The target is a heavy metal transport/detoxification protein from Actinomycetes. The site in question is made of two helices, their adjoining loops and the edge of a strand.

Target sequence: MTTGYAVTGMTCGHCATSVTNELNRVPGVETVSVDVEGGTVTIGSTTALDDEAVRAAVDEAGYQLTGKI

Starting design, a 94-residue minibinder: QFVPEDEDFETVAALIARFDELLAEFHREFAPTDDEAGRFRGFERLRYWLRRQMLAVAARNGISREEASARIREGVARLAAVVHRIEAEIARRQ

Predicted structure:
Amino acid sequence: MTTGYAVTGMTCGHCATSVTNELNRVPGVETVSVDVEGGTVTIGSTTALDDEAVRAAVDEAGYQLTGKI
Amino acid sequence: QFVPEDEDFETVAALIARFDELLAEFHREFAPTDDEAGRFRGFERLRYWLRRQMLAVAARNGISREEASARIREGVARLAAVVHRIEAEIARRQ
């Protein structure tokens, strides 16, 4: 299953890598695709994700989750 | 290698002043070369350092988690701006 999130503050390729690395630590995450210009992250998973865990990972990376798409 | 040391900052202002110095050091270290892997390691080290130091100083001063997070995001944005500057300088050399 694929879930999209809106994320503010990502401005460079390093930003995308940092977010991806933190999100890969969240249980159930299998794939991460980051659109820096669009401010979105798309996550592939086998099960429904814990939205709070996703938000915490984005915050750990230094960005802000602002919504679910 | 770019390895910022942990310190015991008393104020957010002192932390920001040190962070500004570290941003200048980051630029000096990585602007002359095209070492993307090293630059990313340095980026990550400084990002983690900023978060650790900001959360510690915020706790010491009774600053809310929301304000601390906002300050961290501002710092990460400034670090990303330095990376953009370096990337532009590298591109001009090609």

One end of the target site holds Thr11, Cys12 and His14. Thr17, Ser18, Asn21 and Glu22 follow along a helix, while acidic Asp59 and Glu60 lead into the stretch from Ala61 to Gln64. The binder meets this surface with its second and third helices. All structures and binding outcomes here are computational estimates, and none has been measured.

## Variant 1: positions 40, 80 and 83

Three binder residues change together: Phe40 to Met, Ala80 to Ser and Val83 to Ile. Phe40 rests against the target's His14 and Thr17, Ala80 grazes Thr11, Cys12 and Cys15, and Val83 leans on His14.

The combination is predicted to be beneficial and becomes the best design so far. Met40 and Ile83 keep their predecessors' partners, and Ser80 lightly touches Thr11, Cys12 and Tyr63. Elsewhere, the binder's Glu44 settles against target Ser18 and its Arg47 gains a hydrogen bond there, while its His84 stops packing against Thr11. The fit may be snugger, but no single substitution can take the credit.

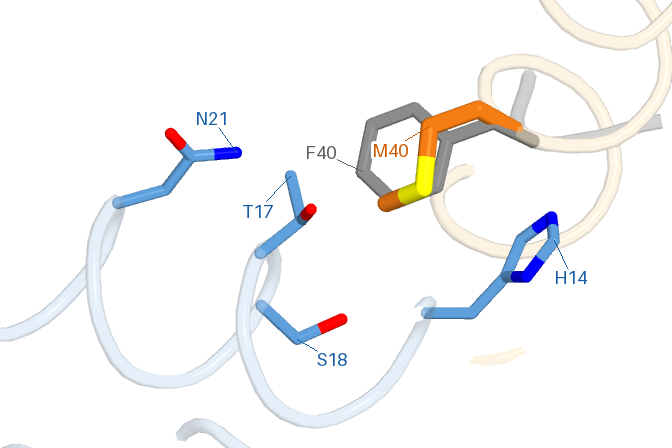
Phe40 to Met near the target's His14, Thr17, Ser18 and Asn21, with the old side chain gray, the new one orange and target residues blue. In every panel, a dashed line is a polar contact in that particular model; the discussion ignores those that don't recur across predictions.

## Variant 2: position 83

The binder's Ile83, on the third helix, lies against target His14. The substitution is Ile83 to Leu.

This is expected to reduce affinity sharply, and the variant cannot be placed reliably on the target. The two side chains are isomers, so shape is the likely cause: Ile, like the original Val, branches right beside the backbone, whereas Leu carries its bulk farther out.

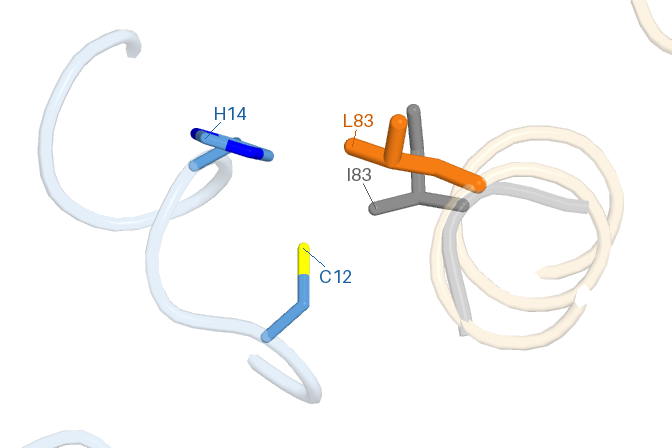
Ile83 to Leu, with the target's Cys12 and His14.

## Variant 3: positions 39, 51 and 69

The binder receives Arg39 to Leu, Arg51 to Lys and Ser69 to Thr. Arg39 only brushes target His14. Arg51 lies along Asp59 and Glu60, forming salt bridges with both and a hydrogen bond to the Asp59 backbone. Ser69 also hydrogen-bonds to Asp59.

Together they are predicted to be strongly deleterious, leaving no trustworthy model of the complex. Lys keeps the charge but lacks arginine's broad array of hydrogen-bond donors, which may matter here, although the other substitutions could also be responsible.

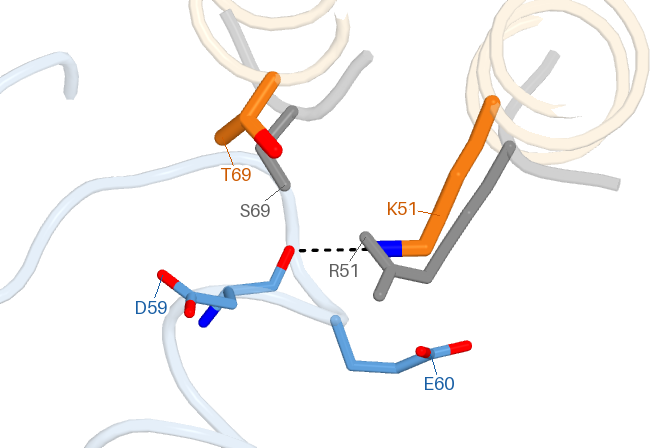
Arg51 to Lys and Ser69 to Thr, with the target's Asp59 and Glu60.

## Variant 4: position 39

Arg39 to Lys alters a residue on the binder's second helix that just reaches target His14.

The change is predicted to be neutral, and Arg39 stays. Lys makes the same glancing contact, suggesting that this peripheral position does not distinguish between two long, positive side chains.

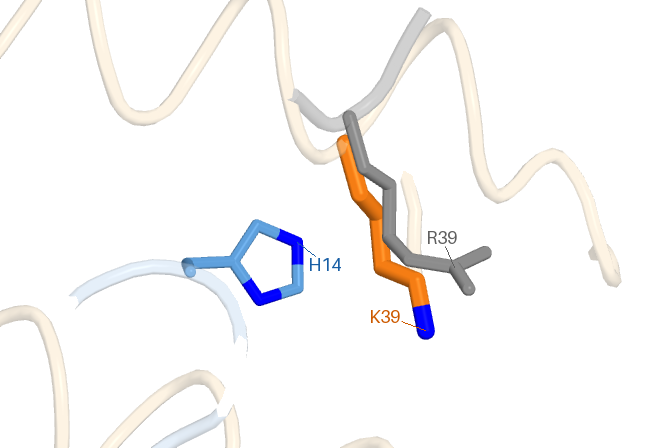
Arg39 to Lys beside the target's His14.

## Variant 5: positions 73, 76 and 84

Arg73 to Ala, Val76 to Trp and Histidine 84 to Asn all fall on the binder's third helix. Arg73 covers the target's Tyr63 and Gln64, Val76 meets Tyr63, and His84 sits against Cys12 while hydrogen-bonding to the Thr11 backbone.

A large drop in affinity is expected, and the binding arrangement becomes uncertain. Ala may leave a gap and Trp may crowd Tyr63, but the three effects cannot be separated.

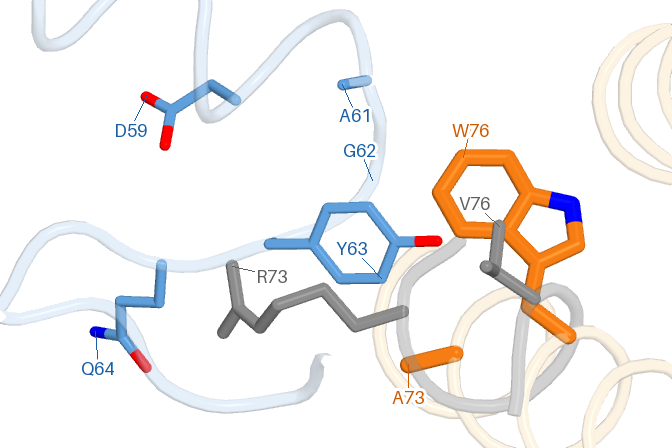
Val76 to Trp and Arg73 to Ala, with the target's Asp59 and Ala61 through Gln64.

## Variant 6: position 84

His84 to Leu replaces the binder residue that touches target Cys12 and hydrogen-bonds to the backbone of Thr11.

The substitution is expected to enhance affinity, making this the best design so far. Leu84 gives up the hydrogen bond but stays against Cys12, which the binder's Ile83 now reaches too. Cysteine is fairly hydrophobic, so close nonpolar packing is plausibly worth more here than the lost bond.

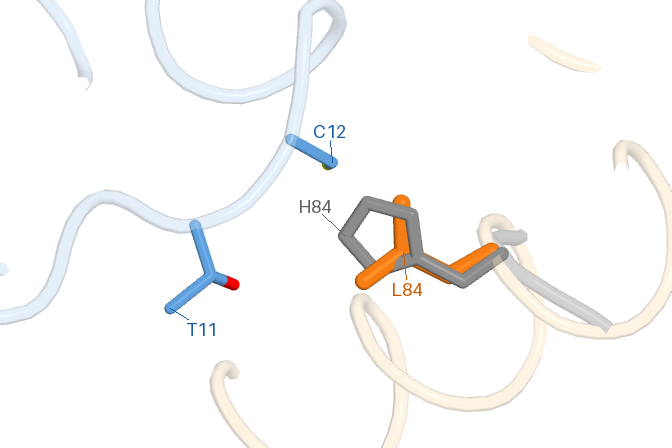
His84 to Leu, with the target's Thr11 and Cys12.

## Variant 7: position 87

Farther along the binder's third helix, Glu87 makes only faint contact with target His14. Glu87 to Lys reverses its charge.

The prediction is strongly deleterious, with no dependable placement of the binder. So light a contact does not explain the result. A negative charge may be useful near His14, or may help stabilize the binder's own helix.

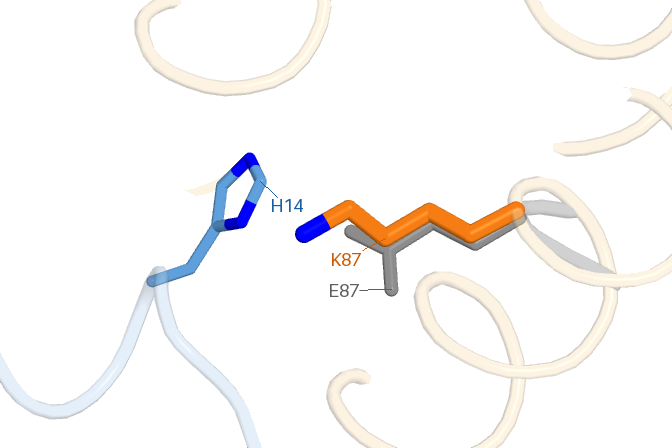
Glu87 to Lys near the target's His14.

## Variant 8: position 84

The binder's Leu84 nestles against target Cys12, and here the substitution is Leu84 to Met.

Affinity is expected to fall, so Leu is retained. Met84 touches Thr11 as well as Cys12, yet the wider reach brings no advantage. Perhaps the compact, branched Leu fits this spot better than a longer, more flexible chain.

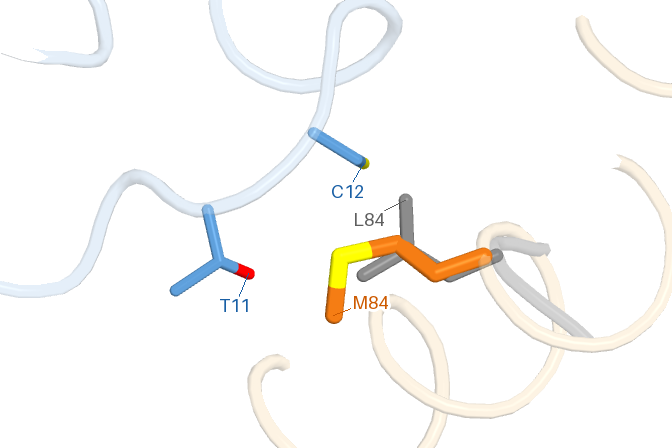
Leu84 to Met, with the target's Thr11 and Cys12.

## Variant 9: position 40

Met40 to Leu makes the opposite exchange on the binder's second helix, where Met40 lies across the target's His14 and Thr17.

This is predicted to be deleterious, and Met stays. Leu40 touches the same residues, and the binder's Phe43 even gains contact with Cys12, so the contacts offer no clear explanation. Unbranched Met may simply mold to this surface more easily.

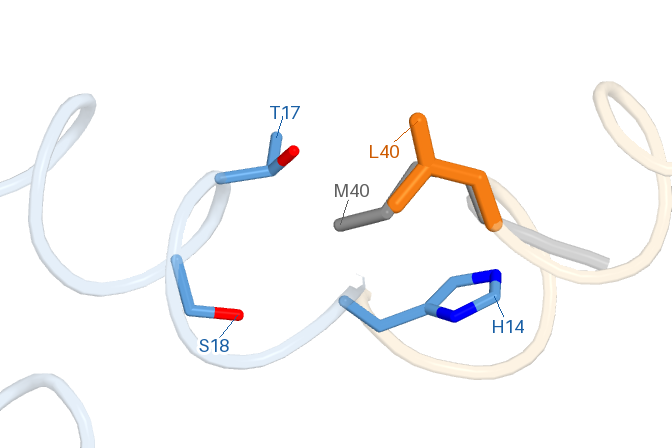
Met40 to Leu, with the target's His14, Thr17 and Ser18.

## Variant 10: positions 39, 51 and 80

This variant combines Arg39 to Gln, Arg51 to Tyr and Ser80 to Asn. The binder's Arg39 skims target His14, Arg51 pairs with Asp59 and Glu60, and Ser80 now sits firmly against Cys12.

The set is expected to reduce affinity greatly, and no convincing complex emerges. Tyr cannot form arginine's salt bridges and Asn needs more room than Ser, though the blame cannot be assigned to any one change.

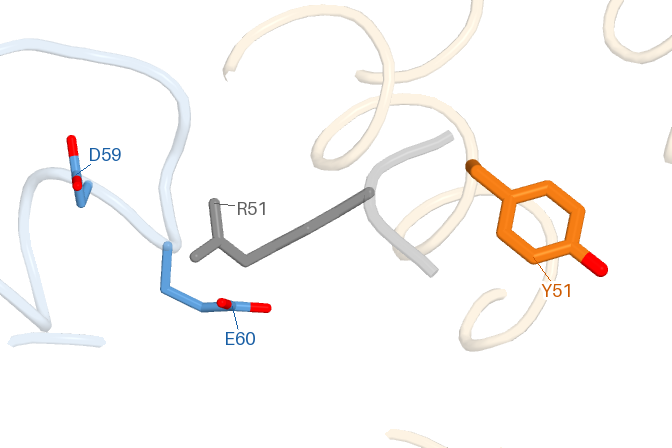
Arg51 to Tyr, with the target's Asp59 and Glu60.

## Variant 11: position 73

In the best design so far, Arg73 stretches over the target's Gly62, Tyr63 and Gln64 and forms a salt bridge with Asp59. The substitution is Arg73 to Asn.

On its own, it is predicted to be highly deleterious, and the binder's position is left in doubt. Short, uncharged Asn presumably can neither cover that stretch nor replace the salt bridge.

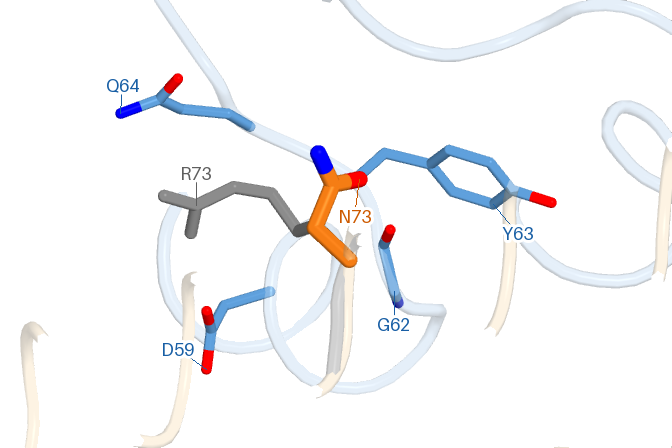
Arg73 to Asn, overlaid on the earlier design's pose, with the target's Asp59, Gly62, Tyr63 and Gln64.

## Variant 12: position 51

Arg51 to Glu changes the binder residue that forms salt bridges with the target's Asp59 and Glu60 and hydrogen-bonds to the Asp59 backbone.

The expected loss of affinity is large, and the complex cannot be modelled with confidence. The likely reason is that Glu removes these interactions and sets a negative charge against an already acidic patch.

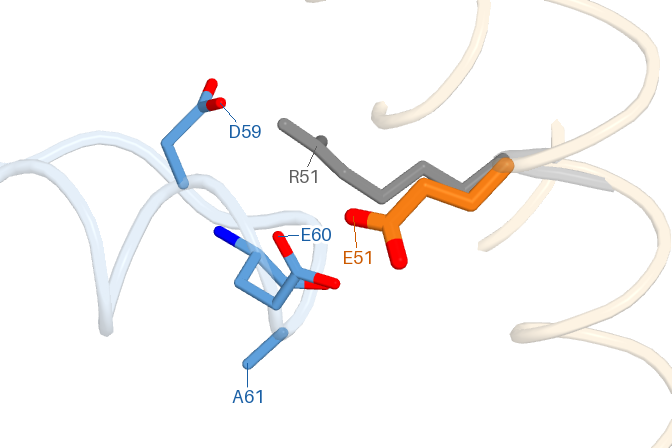
Arg51 to Glu, overlaid on the earlier design's pose, with the target's Asp59, Glu60 and Ala61.

## Variant 13: position 51

Arg51 to Leu puts a nonpolar side chain in place of the same binder arginine, the partner of target Asp59 and Glu60.

Leu is predicted to be strongly deleterious as well, and it only grazes Glu60. The binder's Ser69 and Arg73 lose their bonds to Asp59 and its Ile83 leaves Cys12, although Arg47 gains a hydrogen bond to the Ala61 backbone. Avoiding repulsion is apparently not enough: Arg51 seems to anchor the surrounding contacts.

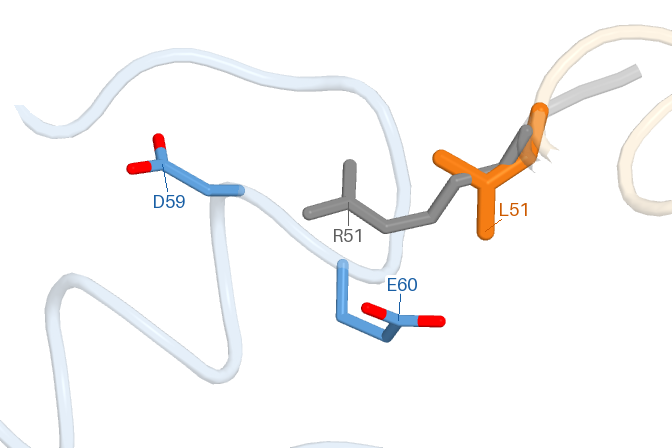
Arg51 to Leu, with the target's Asp59 and Glu60.

## Variant 14: position 80

The binder's Ser80 is tucked against target Cys12. Ser80 to Arg makes it long and positively charged.

This is expected to reduce affinity severely, and it yields no credible binding arrangement. The third helix probably passes too close to the target here to accommodate so large a residue.

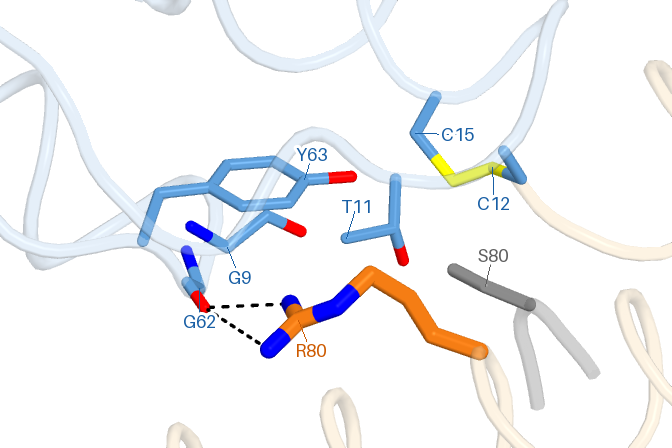
Ser80 to Arg, with the target's Gly9, Thr11, Cys12, Cys15, Gly62 and Tyr63.

## Variant 15: positions 43, 47 and 84

The binder's substitutions are Phe43 to Thr, Arg47 to Glu and Leu84 to Ser. Phe43 contacts target His14, and Leu84 contacts Cys12. Arg47 lies against Ser18 and Ala61, hydrogen-bonds to Ser18 and the Glu60 backbone, and forms a salt bridge with Glu22.

The trio is predicted to be very deleterious, with no reliable fit to the target. Two hydrophobic side chains shrink while a negative charge arrives near Glu22, and any of these could contribute.

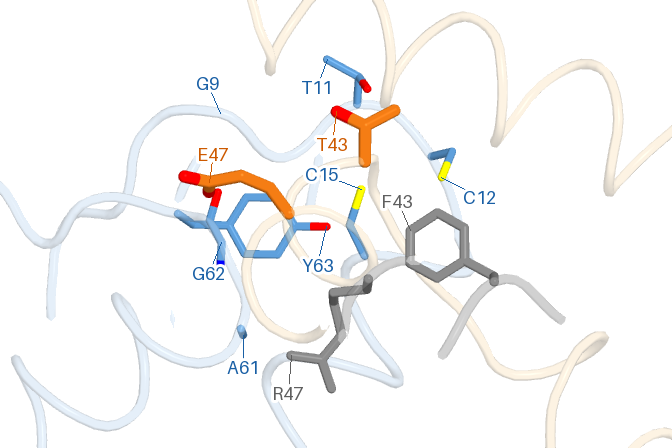
Arg47 to Glu and Phe43 to Thr, overlaid on the earlier design's pose, with target residues including Cys12, Cys15, Ala61 and Tyr63.

## Variant 16: positions 47, 73 and 80

Arg47 to Val, Arg73 to Lys and Ser80 to Ile come together. The binder's Arg47 links the target's Ser18 and Glu22 with Glu60 and Ala61, Arg73 engages Asp59 and Gly62 through Gln64, and Ser80 abuts Cys12.

Much weaker binding is expected, and the binder finds no well-defined position. Val cannot make arginine's polar bonds and Ile may crowd Cys12, so this variant does not reveal whether Lys alone would serve at position 73.

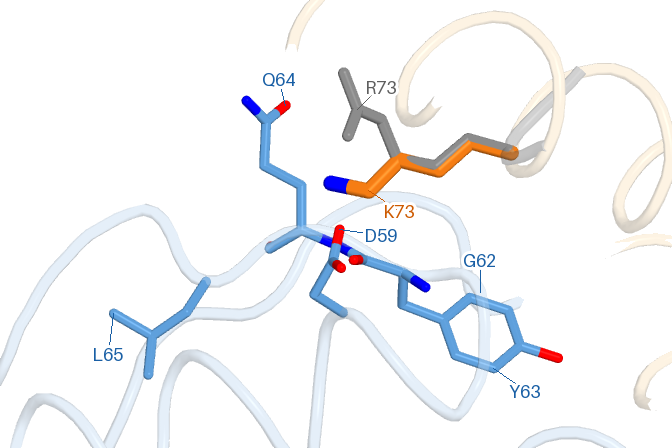
Arg73 to Lys, overlaid on the earlier design's pose, with the target's Asp59 and Gly62 through Leu65.

## Variant 17: position 48

Tyr48, on the binder's second helix, hydrogen-bonds to target Glu22. The substitution is Tyr48 to Lys.

It is predicted to be beneficial and is kept. Lys48 loses the hydrogen bond and touches Glu22 only lightly, so direct contacts do not account for the gain. Longer-range attraction to the acidic surface is a plausible explanation.

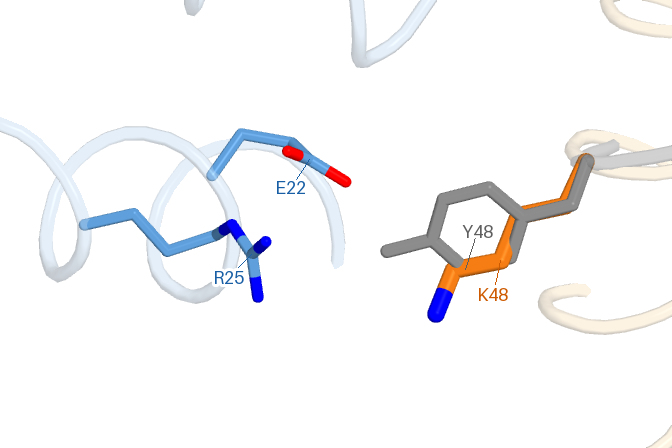
Tyr48 to Lys, with the target's Glu22 and Arg25.

## What the predictions favor

Variant 17 is the best design overall, carrying Phe40 to Met, Tyr48 to Lys, Ala80 to Ser, Val83 to Ile and His84 to Leu. Its interface is modelled with confidence, and it is predicted to bind far better than the starting design.

Final design: QFVPEDEDFETVAALIARFDELLAEFHREFAPTDDEAGRMRGFERLRKWLRRQMLAVAARNGISREEASARIREGVARLSAVILRIEAEIARRQ

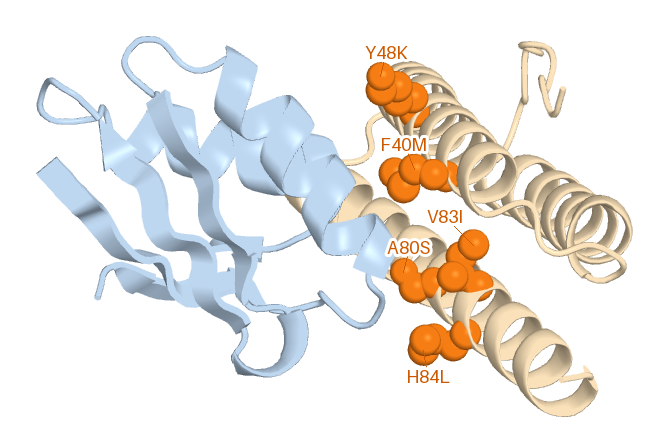
The final complex, with the target pale blue, the binder pale orange and side chains that differ from the start as orange spheres.

Along the target's acidic side, the predictions favor long, positive side chains. The binder's Arg51, facing Asp59 and Glu60, and Arg73, spanning Asp59 and Gly62 through Gln64, have the clearest support. Arg47 bridges Ser18, Glu22 and the Glu60 backbone, though it is never changed alone, and Lys is preferred to Tyr at position 48. The binder's Glu44 and Ser69 add hydrogen bonds, and its Val76 rests on target Tyr63.

Around the target's Cys12 and His14, the predictions favor closely fitted, mostly nonpolar residues: flexible Met40, aromatic Phe43, small Ser80, and branched Ile83 and Leu84. They argue against an acidic or nonpolar residue at binder position 51, a short neutral one at 73, a large charged one at 80 and a positive one at 87. Even conservative swaps at positions 40, 83 and 84 are predicted to cost affinity, so shape appears to matter here as well as hydrophobicity.